Side-chain recognition at the β-sheet of the chaperone NapD

An exposed β-sheet poses a twofold chemical problem. Its edge offers backbone groups that need hydrogen-bond partners, while its face mixes nonpolar side chains with charged ones that are costly to take out of water. The chaperone NapD from Oceanospirillaceae presented such a site, bordered by acidic loops, to a minibinder of 93 residues. All structures and binding outcomes here were computational estimates, and none was measured.

Target sequence: MRSPEQYVDSLEGEYHISSVIVQFKQDVHCQVKSGINDIEGAEIRGVDDDQGKMVVVVEHETERGMVSIIDQLKAISGVVNVSLVYHQVDDEQD

Starting binder: GRIEVQLDLVNKGGPYVNIFIEYDEKKGKIISKMELSPNLSEKMRKKMEKMFKEMVEVIEKYKDDRKKIRKLLKKVFLKNLKYFIPFLLSSLN

Computed backbone of the complex, before any changes:
């Protein structure tokens, strides 16, 4: 897994974009959404509160930073699982 | 440098999509693969095929400009994300 991103959304060097499915306990959906919205580089793009699933897009300039954001998502109270669906990596190193 | 795209749409026991595209700038080589399960809907199959072709074309057209490639690949993905969301949020797990 390797990364960074798009300038419009971040600093010039951002090269990594991922999309994940966050599964969460439905009874705390507001708290989960708030926790995700507090994470810089994460953006909610679709939600099904009845099934406790949401689609989150993650961006960061480094692969380590993207892994850190995904780990932060997993650590939110009420999150049951985080599954990687898409990633786009630009590894500048030759 | 290297640009890599990977998409894994998997519903356990259900239809799946796997897409892999890699562009190695030093070698000037594009590797691209797409696997669509037999039970994927025809509508979804056509959208995945179109997105895959568009991503490969972006890389082929702009292979001298990595920043442009990554910007355009992001746009292609985000444009198609609205079609993936119902699939990903489906109750058919």
């Amino acid at each position: 897994m390797r990364s960074p991103e798009q300038y419009v959304d971040s600093l010039e060097g951002e090269y990594h974009i991922s999309s994940v499915i966050v599964q969460f306990k439905q009874d705390v959906h507001c708290q989960v959404k708030s926790g995700i919205n507090d994470i810089e580089g994460a953006e909610i793009r679709g939600v099904d509160d009845d099934q406790g699933k949401m689609v989150v897009v993650v961006e960061h300039e480094t692969e380590r930073g993207m892994v850190s954001i995904i780990d932060q998502l997993k650590a939110i109270s009420g999150v049951v699982n985080v599954s990687l669906v898409y990633h786009q990596v630009d590894d500048e190193q030759d | 440098g290297r640009i890599e795209v990977q998409l894994d749409l998997v519903n356990k026991g259900g239809p799946y999509v796997n897409i892999f595209i890699e562009y190695d700038e030093k070698k000037g080589k594009i590797i691209s693969k797409m696997e669509l399960s037999p039970n994927l809907s025809e509508k979804m199959r056509k959208k995945m095929e179109k997105m895959f072709k568009e991503m490969v074309e972006v890389i082929e057209k702009y292979k001298d400009d990595r920043k442009k490639i990554r910007k355009l690949l992001k746009k292609v993905f985000l444009k198609n994300l609205k079609y993936f969301i119902p699939f990903l949020l489906s109750s058919l797990n």

The binder's first strand paired with the target's edge from V85 to D91, and its second helix lay across the sheet, from target D90 at one end to V55 at the other. Each variant was compared with the parent sequence, the best design up to that point.

The changes K26->Q and R66->V were predicted to weaken binding and were dropped. Binder K26, in a loop, had only grazed the target, but R66, on the second helix, had formed a salt bridge with target D90 and rested against E92. Valine did neither, so the missing positive charge was the likelier cause.

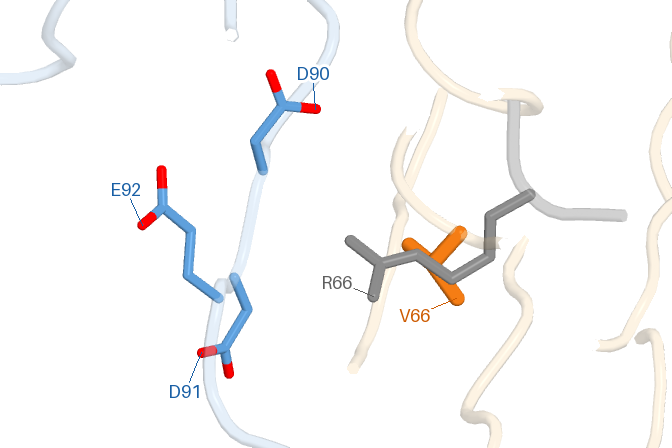
R66->V is shown near target D90, D91 and E92, with the old side chain gray, the new one orange and target residues blue. Here and below, any dashes link polar atoms that lie close in one sampled model; the text counts only contacts that most of the models share.

A variant with R66->L and K67->E ranked worse and was set aside. Leucine also gave up the bridge to target D90. The neighboring glutamate remained only loosely near target E12, though it may have added unwelcome negative charge.

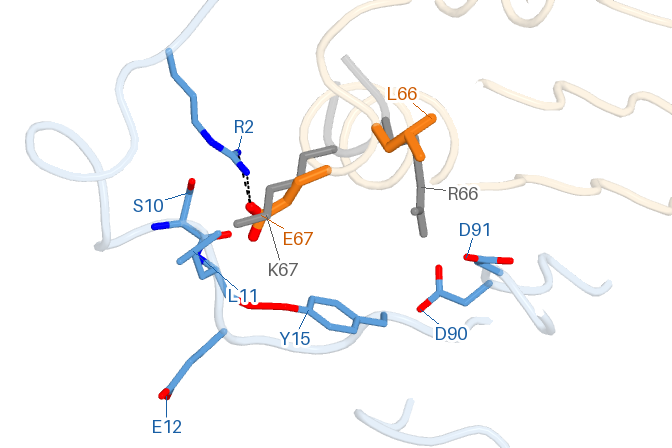
R66->L and K67->E are shown with target residues including E12, Y15, D90 and D91.

Combining V5->F with L88->P left predicted binding about the same, and the parent sequence stayed. The phenylalanine, on the paired strand, kept contact with target Y86 but not Q88. Proline, a poor helix former, lost the leucine's contacts with target I21, V55 and V85. The binder shifted and met target R45 and V55 through other residues, which may have compensated.

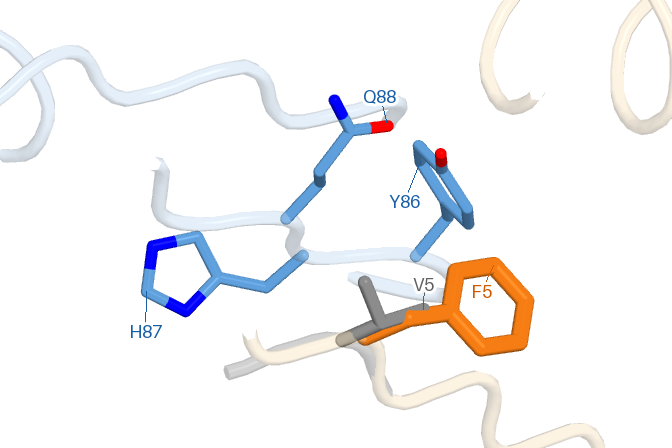
V5->F is shown beside target Y86, H87 and Q88.

The pair L73->E and F77->N was expected to hurt binding greatly and was discarded. No reliable arrangement of the complex emerged. On the second helix, F77 had covered target S19 and Y86, while L73 had skimmed Y86 and Q88. Making both polar plausibly stripped the helix of a nonpolar footing.

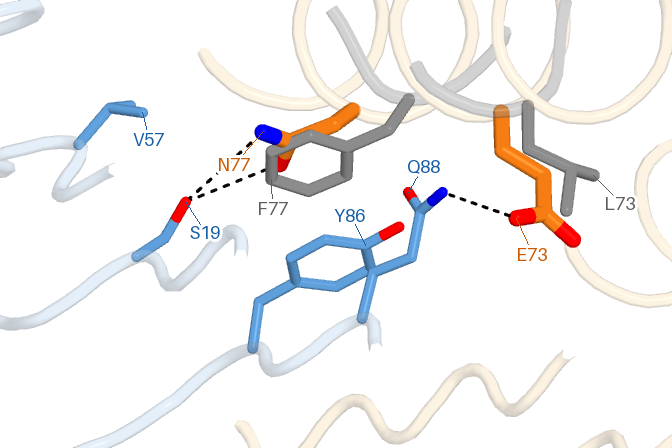
L73->E and F77->N are shown with target S19, V57, Y86 and Q88.

Together, E4->Y, Q6->D and F77->Y were predicted to strengthen binding, and this variant became the parent sequence. Both strand positions kept their backbone hydrogen bonds, with Y4 now leaning on target V89 and D6 giving up side-chain contact with target H87. Binder Y77 preserved the ring's contacts and added a hydrogen bond to target S19. A hydroxyl suited that polar spot, although its share of the gain could not be separated.

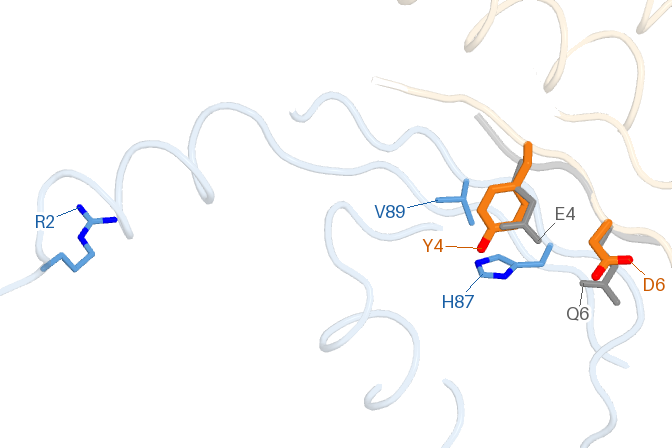
E4->Y and Q6->D are shown with target R2, H87 and V89.

With L7->A, E25->D and L73->Q, the ranking hardly moved, and none was kept. Alanine on the strand still reached target Y86, loop position 25 stayed clear of the target, and glutamine brushed target Q88 as leucine had. A large nonpolar group thus seemed dispensable at binder positions 7 and 73.

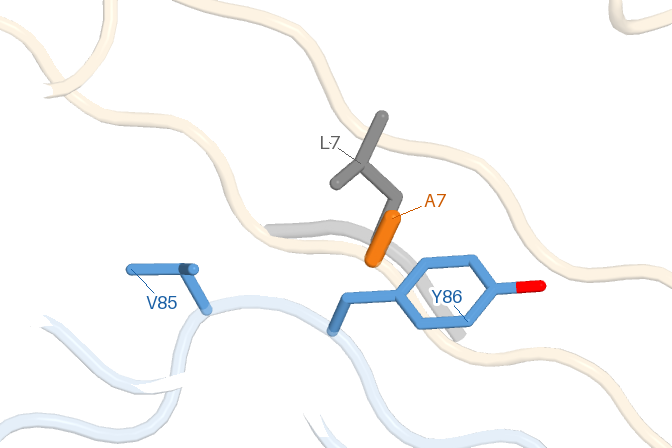
L7->A is shown next to target V85 and Y86.

Introducing R2->E and R66->I was predicted to diminish binding, so the parent sequence stood. Binder E2 kept the backbone pairing with target D91 but brought a like charge close to it. Isoleucine lost the arginine's salt bridge to target D90 and hydrogen bond to the D91 backbone. Both changes probably made a poorer match for this acidic stretch.

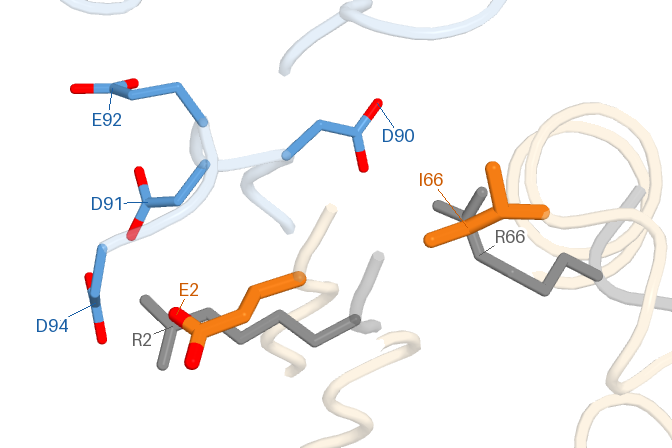
R2->E and R66->I are shown with target D90, D91, E92 and D94.

The variant carrying L7->E and L78->Y ranked far worse and was rejected. Glutamate lost contact with target Y86. Tyrosine, on the second helix, kept the leucine's contacts with target R45 and V57 and hydrogen-bonded to E43, but the binder shifted and its strand lost pairing with target D91. Either the new charge or the bulkier ring could have displaced it.

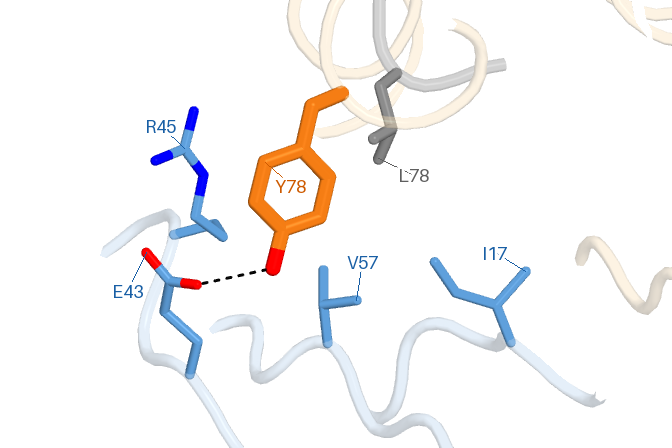
L78->Y is shown among target I17, E43, R45 and V57.

A large loss in predicted binding followed L9->P, K74->Q and L81->N, which went no further. Proline drew away from target V85 and, lacking an amide hydrogen, may have disturbed the strand. On the helix, glutamine still touched target I17 but lost the lysine's salt bridge to E59, and asparagine scarcely reached target R45, where leucine had rested. Any of these could have contributed.

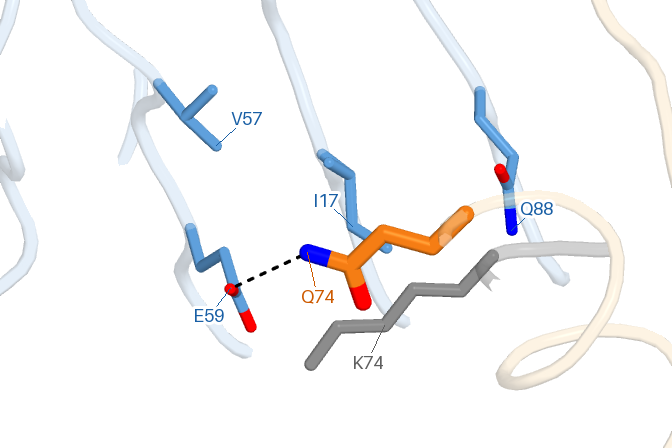
K74->Q is shown with target I17, V57, E59 and Q88.

The changes G1->S and E25->F were expected to help binding and were carried forward. The terminal serine kept a backbone hydrogen bond to target D94, lost one to Q93 and came to rest against E92. Neither residue at binder position 25 made a lasting contact. Removing an acid near the target's acidic tail may have helped, but the contacts offered no clear explanation.

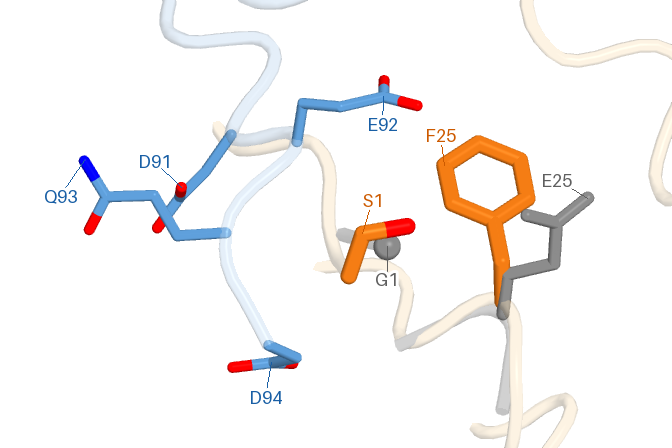
G1->S and E25->F are shown with target D91, E92, Q93 and D94.

When L9->V, R66->G and Y77->G were combined, the variant ranked far worse and was abandoned. Valine only grazed target V85. Binder position 66 lost salt bridges to target D90 and E92, and position 77 lost its hydrogen bond to target S19 and most contact with Y86. Besides removing these side chains, the flexible glycines may have destabilized the helix.

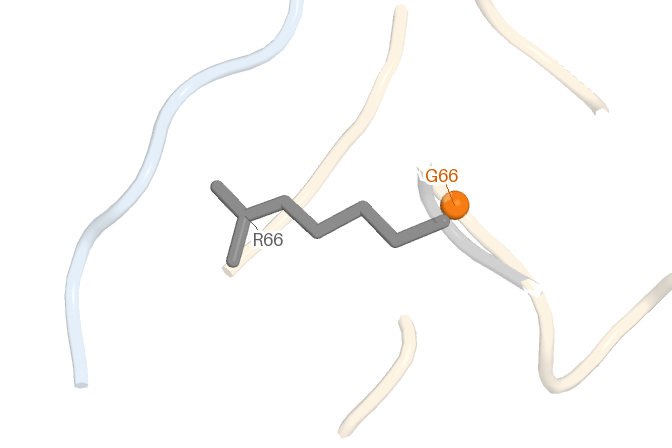
R66->G is shown with the old binder laid onto the new pose and no target residue close enough to draw.

Pairing S1->H with L89->A was predicted to weaken binding, and neither was retained. Histidine hydrogen-bonded to the backbone of target E92 and touched D94. Late in the second helix, L89 had nestled among target V47, D48, K53, M54 and V55, whereas alanine reached only K53. Emptying that niche probably outweighed anything gained at the terminus.

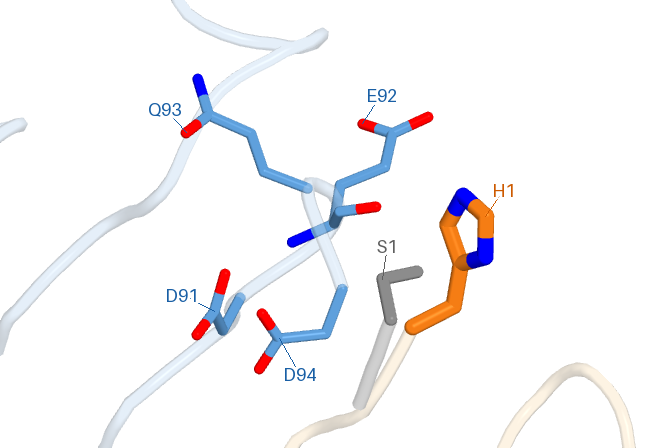
S1->H is shown beside target D91, E92, Q93 and D94.

Y4->T and M44->I were predicted to boost binding, giving a new parent sequence. Threonine kept the backbone pairing with target V89 without the tyrosine's side-chain contact, and position 44, in the first helix, stayed away from the target. Elsewhere, binder R70 gained a salt bridge to target D9. Threonine's preference for strands may have helped, though the local contacts did not explain the gain.

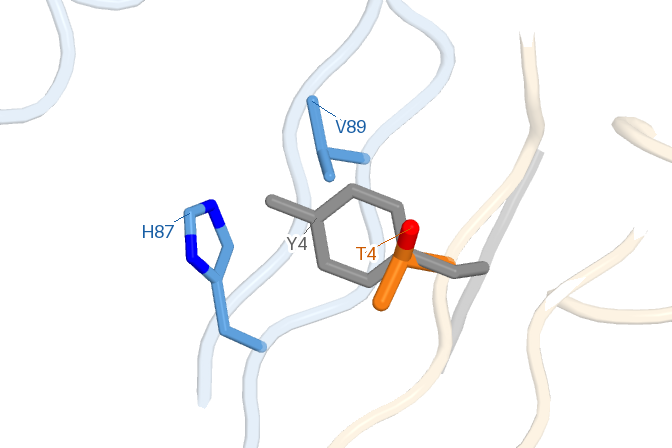
Y4->T is shown with target H87 and V89.

A variant with D6->E and L92->P ranked worse and was not kept. The longer acid preserved the backbone pairing and added contact with target H87. Proline, in the loop after the second helix, lost the leucine's contact with target I21, and binder R70 lost its bridge to target D9. Uncovering the nonpolar I21 was one plausible cost.

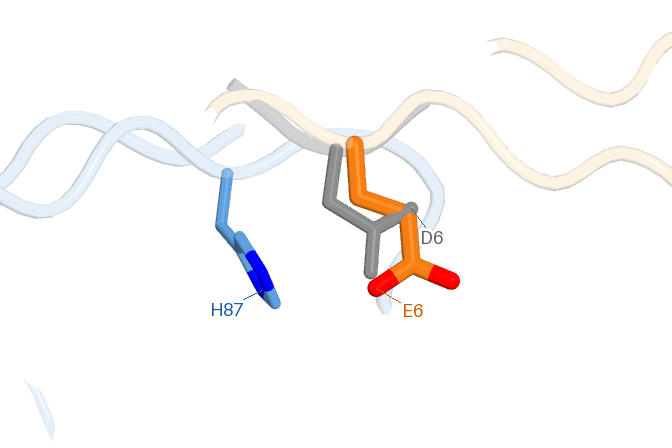
D6->E is shown next to target H87.

The set R2->H, L7->F and L89->A was expected to hurt binding and was dropped. Histidine kept the strand pairing with target D91 but lost a further hydrogen bond to it, and phenylalanine met target Y86 as leucine had. Alanine again touched only target K53, strengthening the inference that this niche needed a larger side chain.

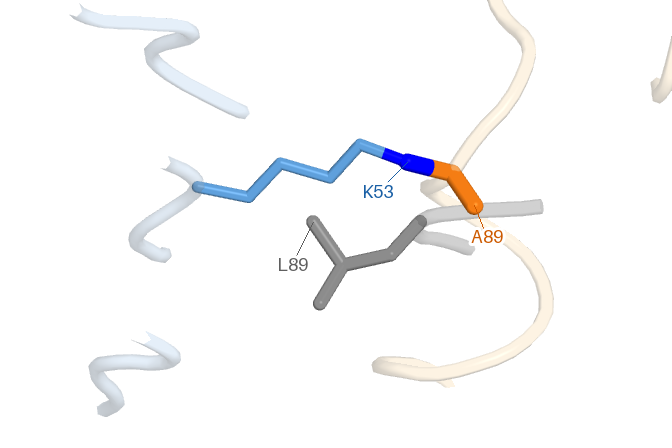
L89->A is shown with target K53, with the old binder laid onto the new pose.

Making V5->S and L73->A had little effect on predicted binding, and the parent sequence remained. Serine traded contact with target Q88 for a hydrogen bond to Y86, perhaps an even exchange. Alanine stayed at the fringe of target Q88, again suggesting that binder position 73 contributed little.

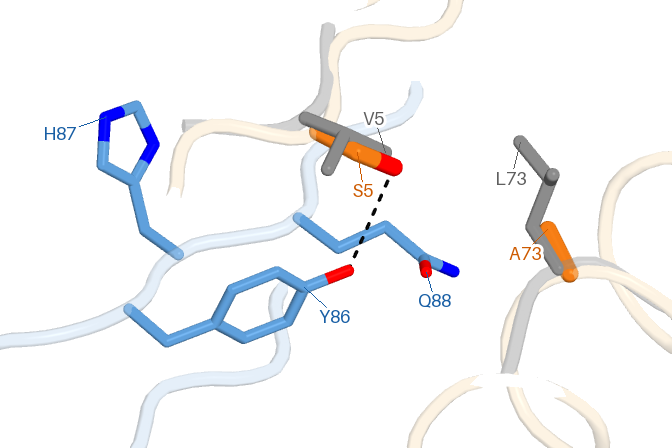
V5->S and L73->A are shown with target Y86, H87 and Q88.

R70->A, L81->F and I85->M, all on the second helix, were predicted to diminish binding sharply and were rejected. The arginine had bridged to target D9 and D90, lain against L11 and hydrogen-bonded to the G13 backbone. Alanine retained only contact with target Y15 and a backbone hydrogen bond to Q88. Binder F81 and M85 made broader contact around target R45 and V55, but this apparently could not replace the polar network, and their bulk may have carried its own cost.

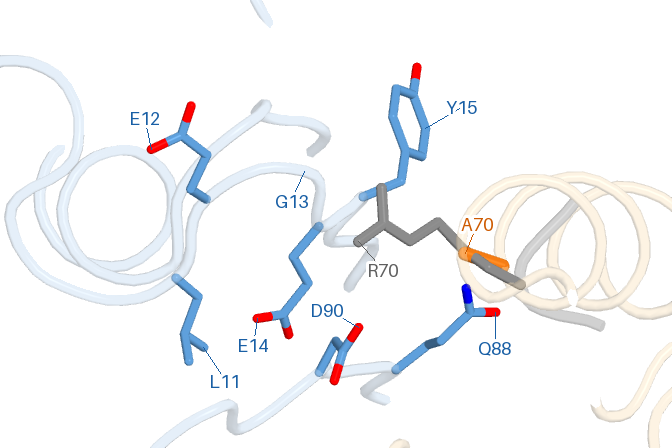
R70->A is shown with target residues including L11, G13, Y15, Q88 and D90.

The best design was therefore the one reached with Y4->T and M44->I. It differed from the start by G1->S, E4->T, Q6->D, E25->F, M44->I and F77->Y, ranked far better, and had a confidently predicted interface.

Final binder: SRITVDLDLVNKGGPYVNIFIEYDFKKGKIISKMELSPNLSEKIRKKMEKMFKEMVEVIEKYKDDRKKIRKLLKKVYLKNLKYFIPFLLSSLN

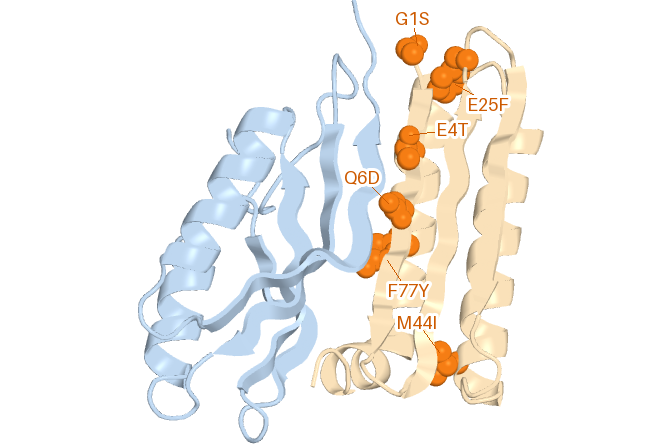
The final complex is shown with the target pale blue, the binder pale orange and side chains that differ from the start as orange spheres.

Because changes always came in groups, the preferences of single positions remained inferences. The predictions favored a binder strand whose backbone at positions 2, 4, 6 and 8 paired with target D91, V89, H87 and V85, with some freedom in side chains, notably at position 5. Along the second helix they favored arginines at 66 and 70 facing target D90 and nearby acids, lysine at 74 opposite target E59, and an aromatic ring at 77 over target S19 and Y86, where tyrosine could also hydrogen-bond. Farther along, they favored aliphatic side chains at binder positions 78, 81, 85 and 92, and especially leucine at 89 in the niche by target V47 and V55. They disfavored variants that removed the helix's positive charges, put an acid at binder position 2 or 7, took away the ring at 77 or shrank the side chain at 89.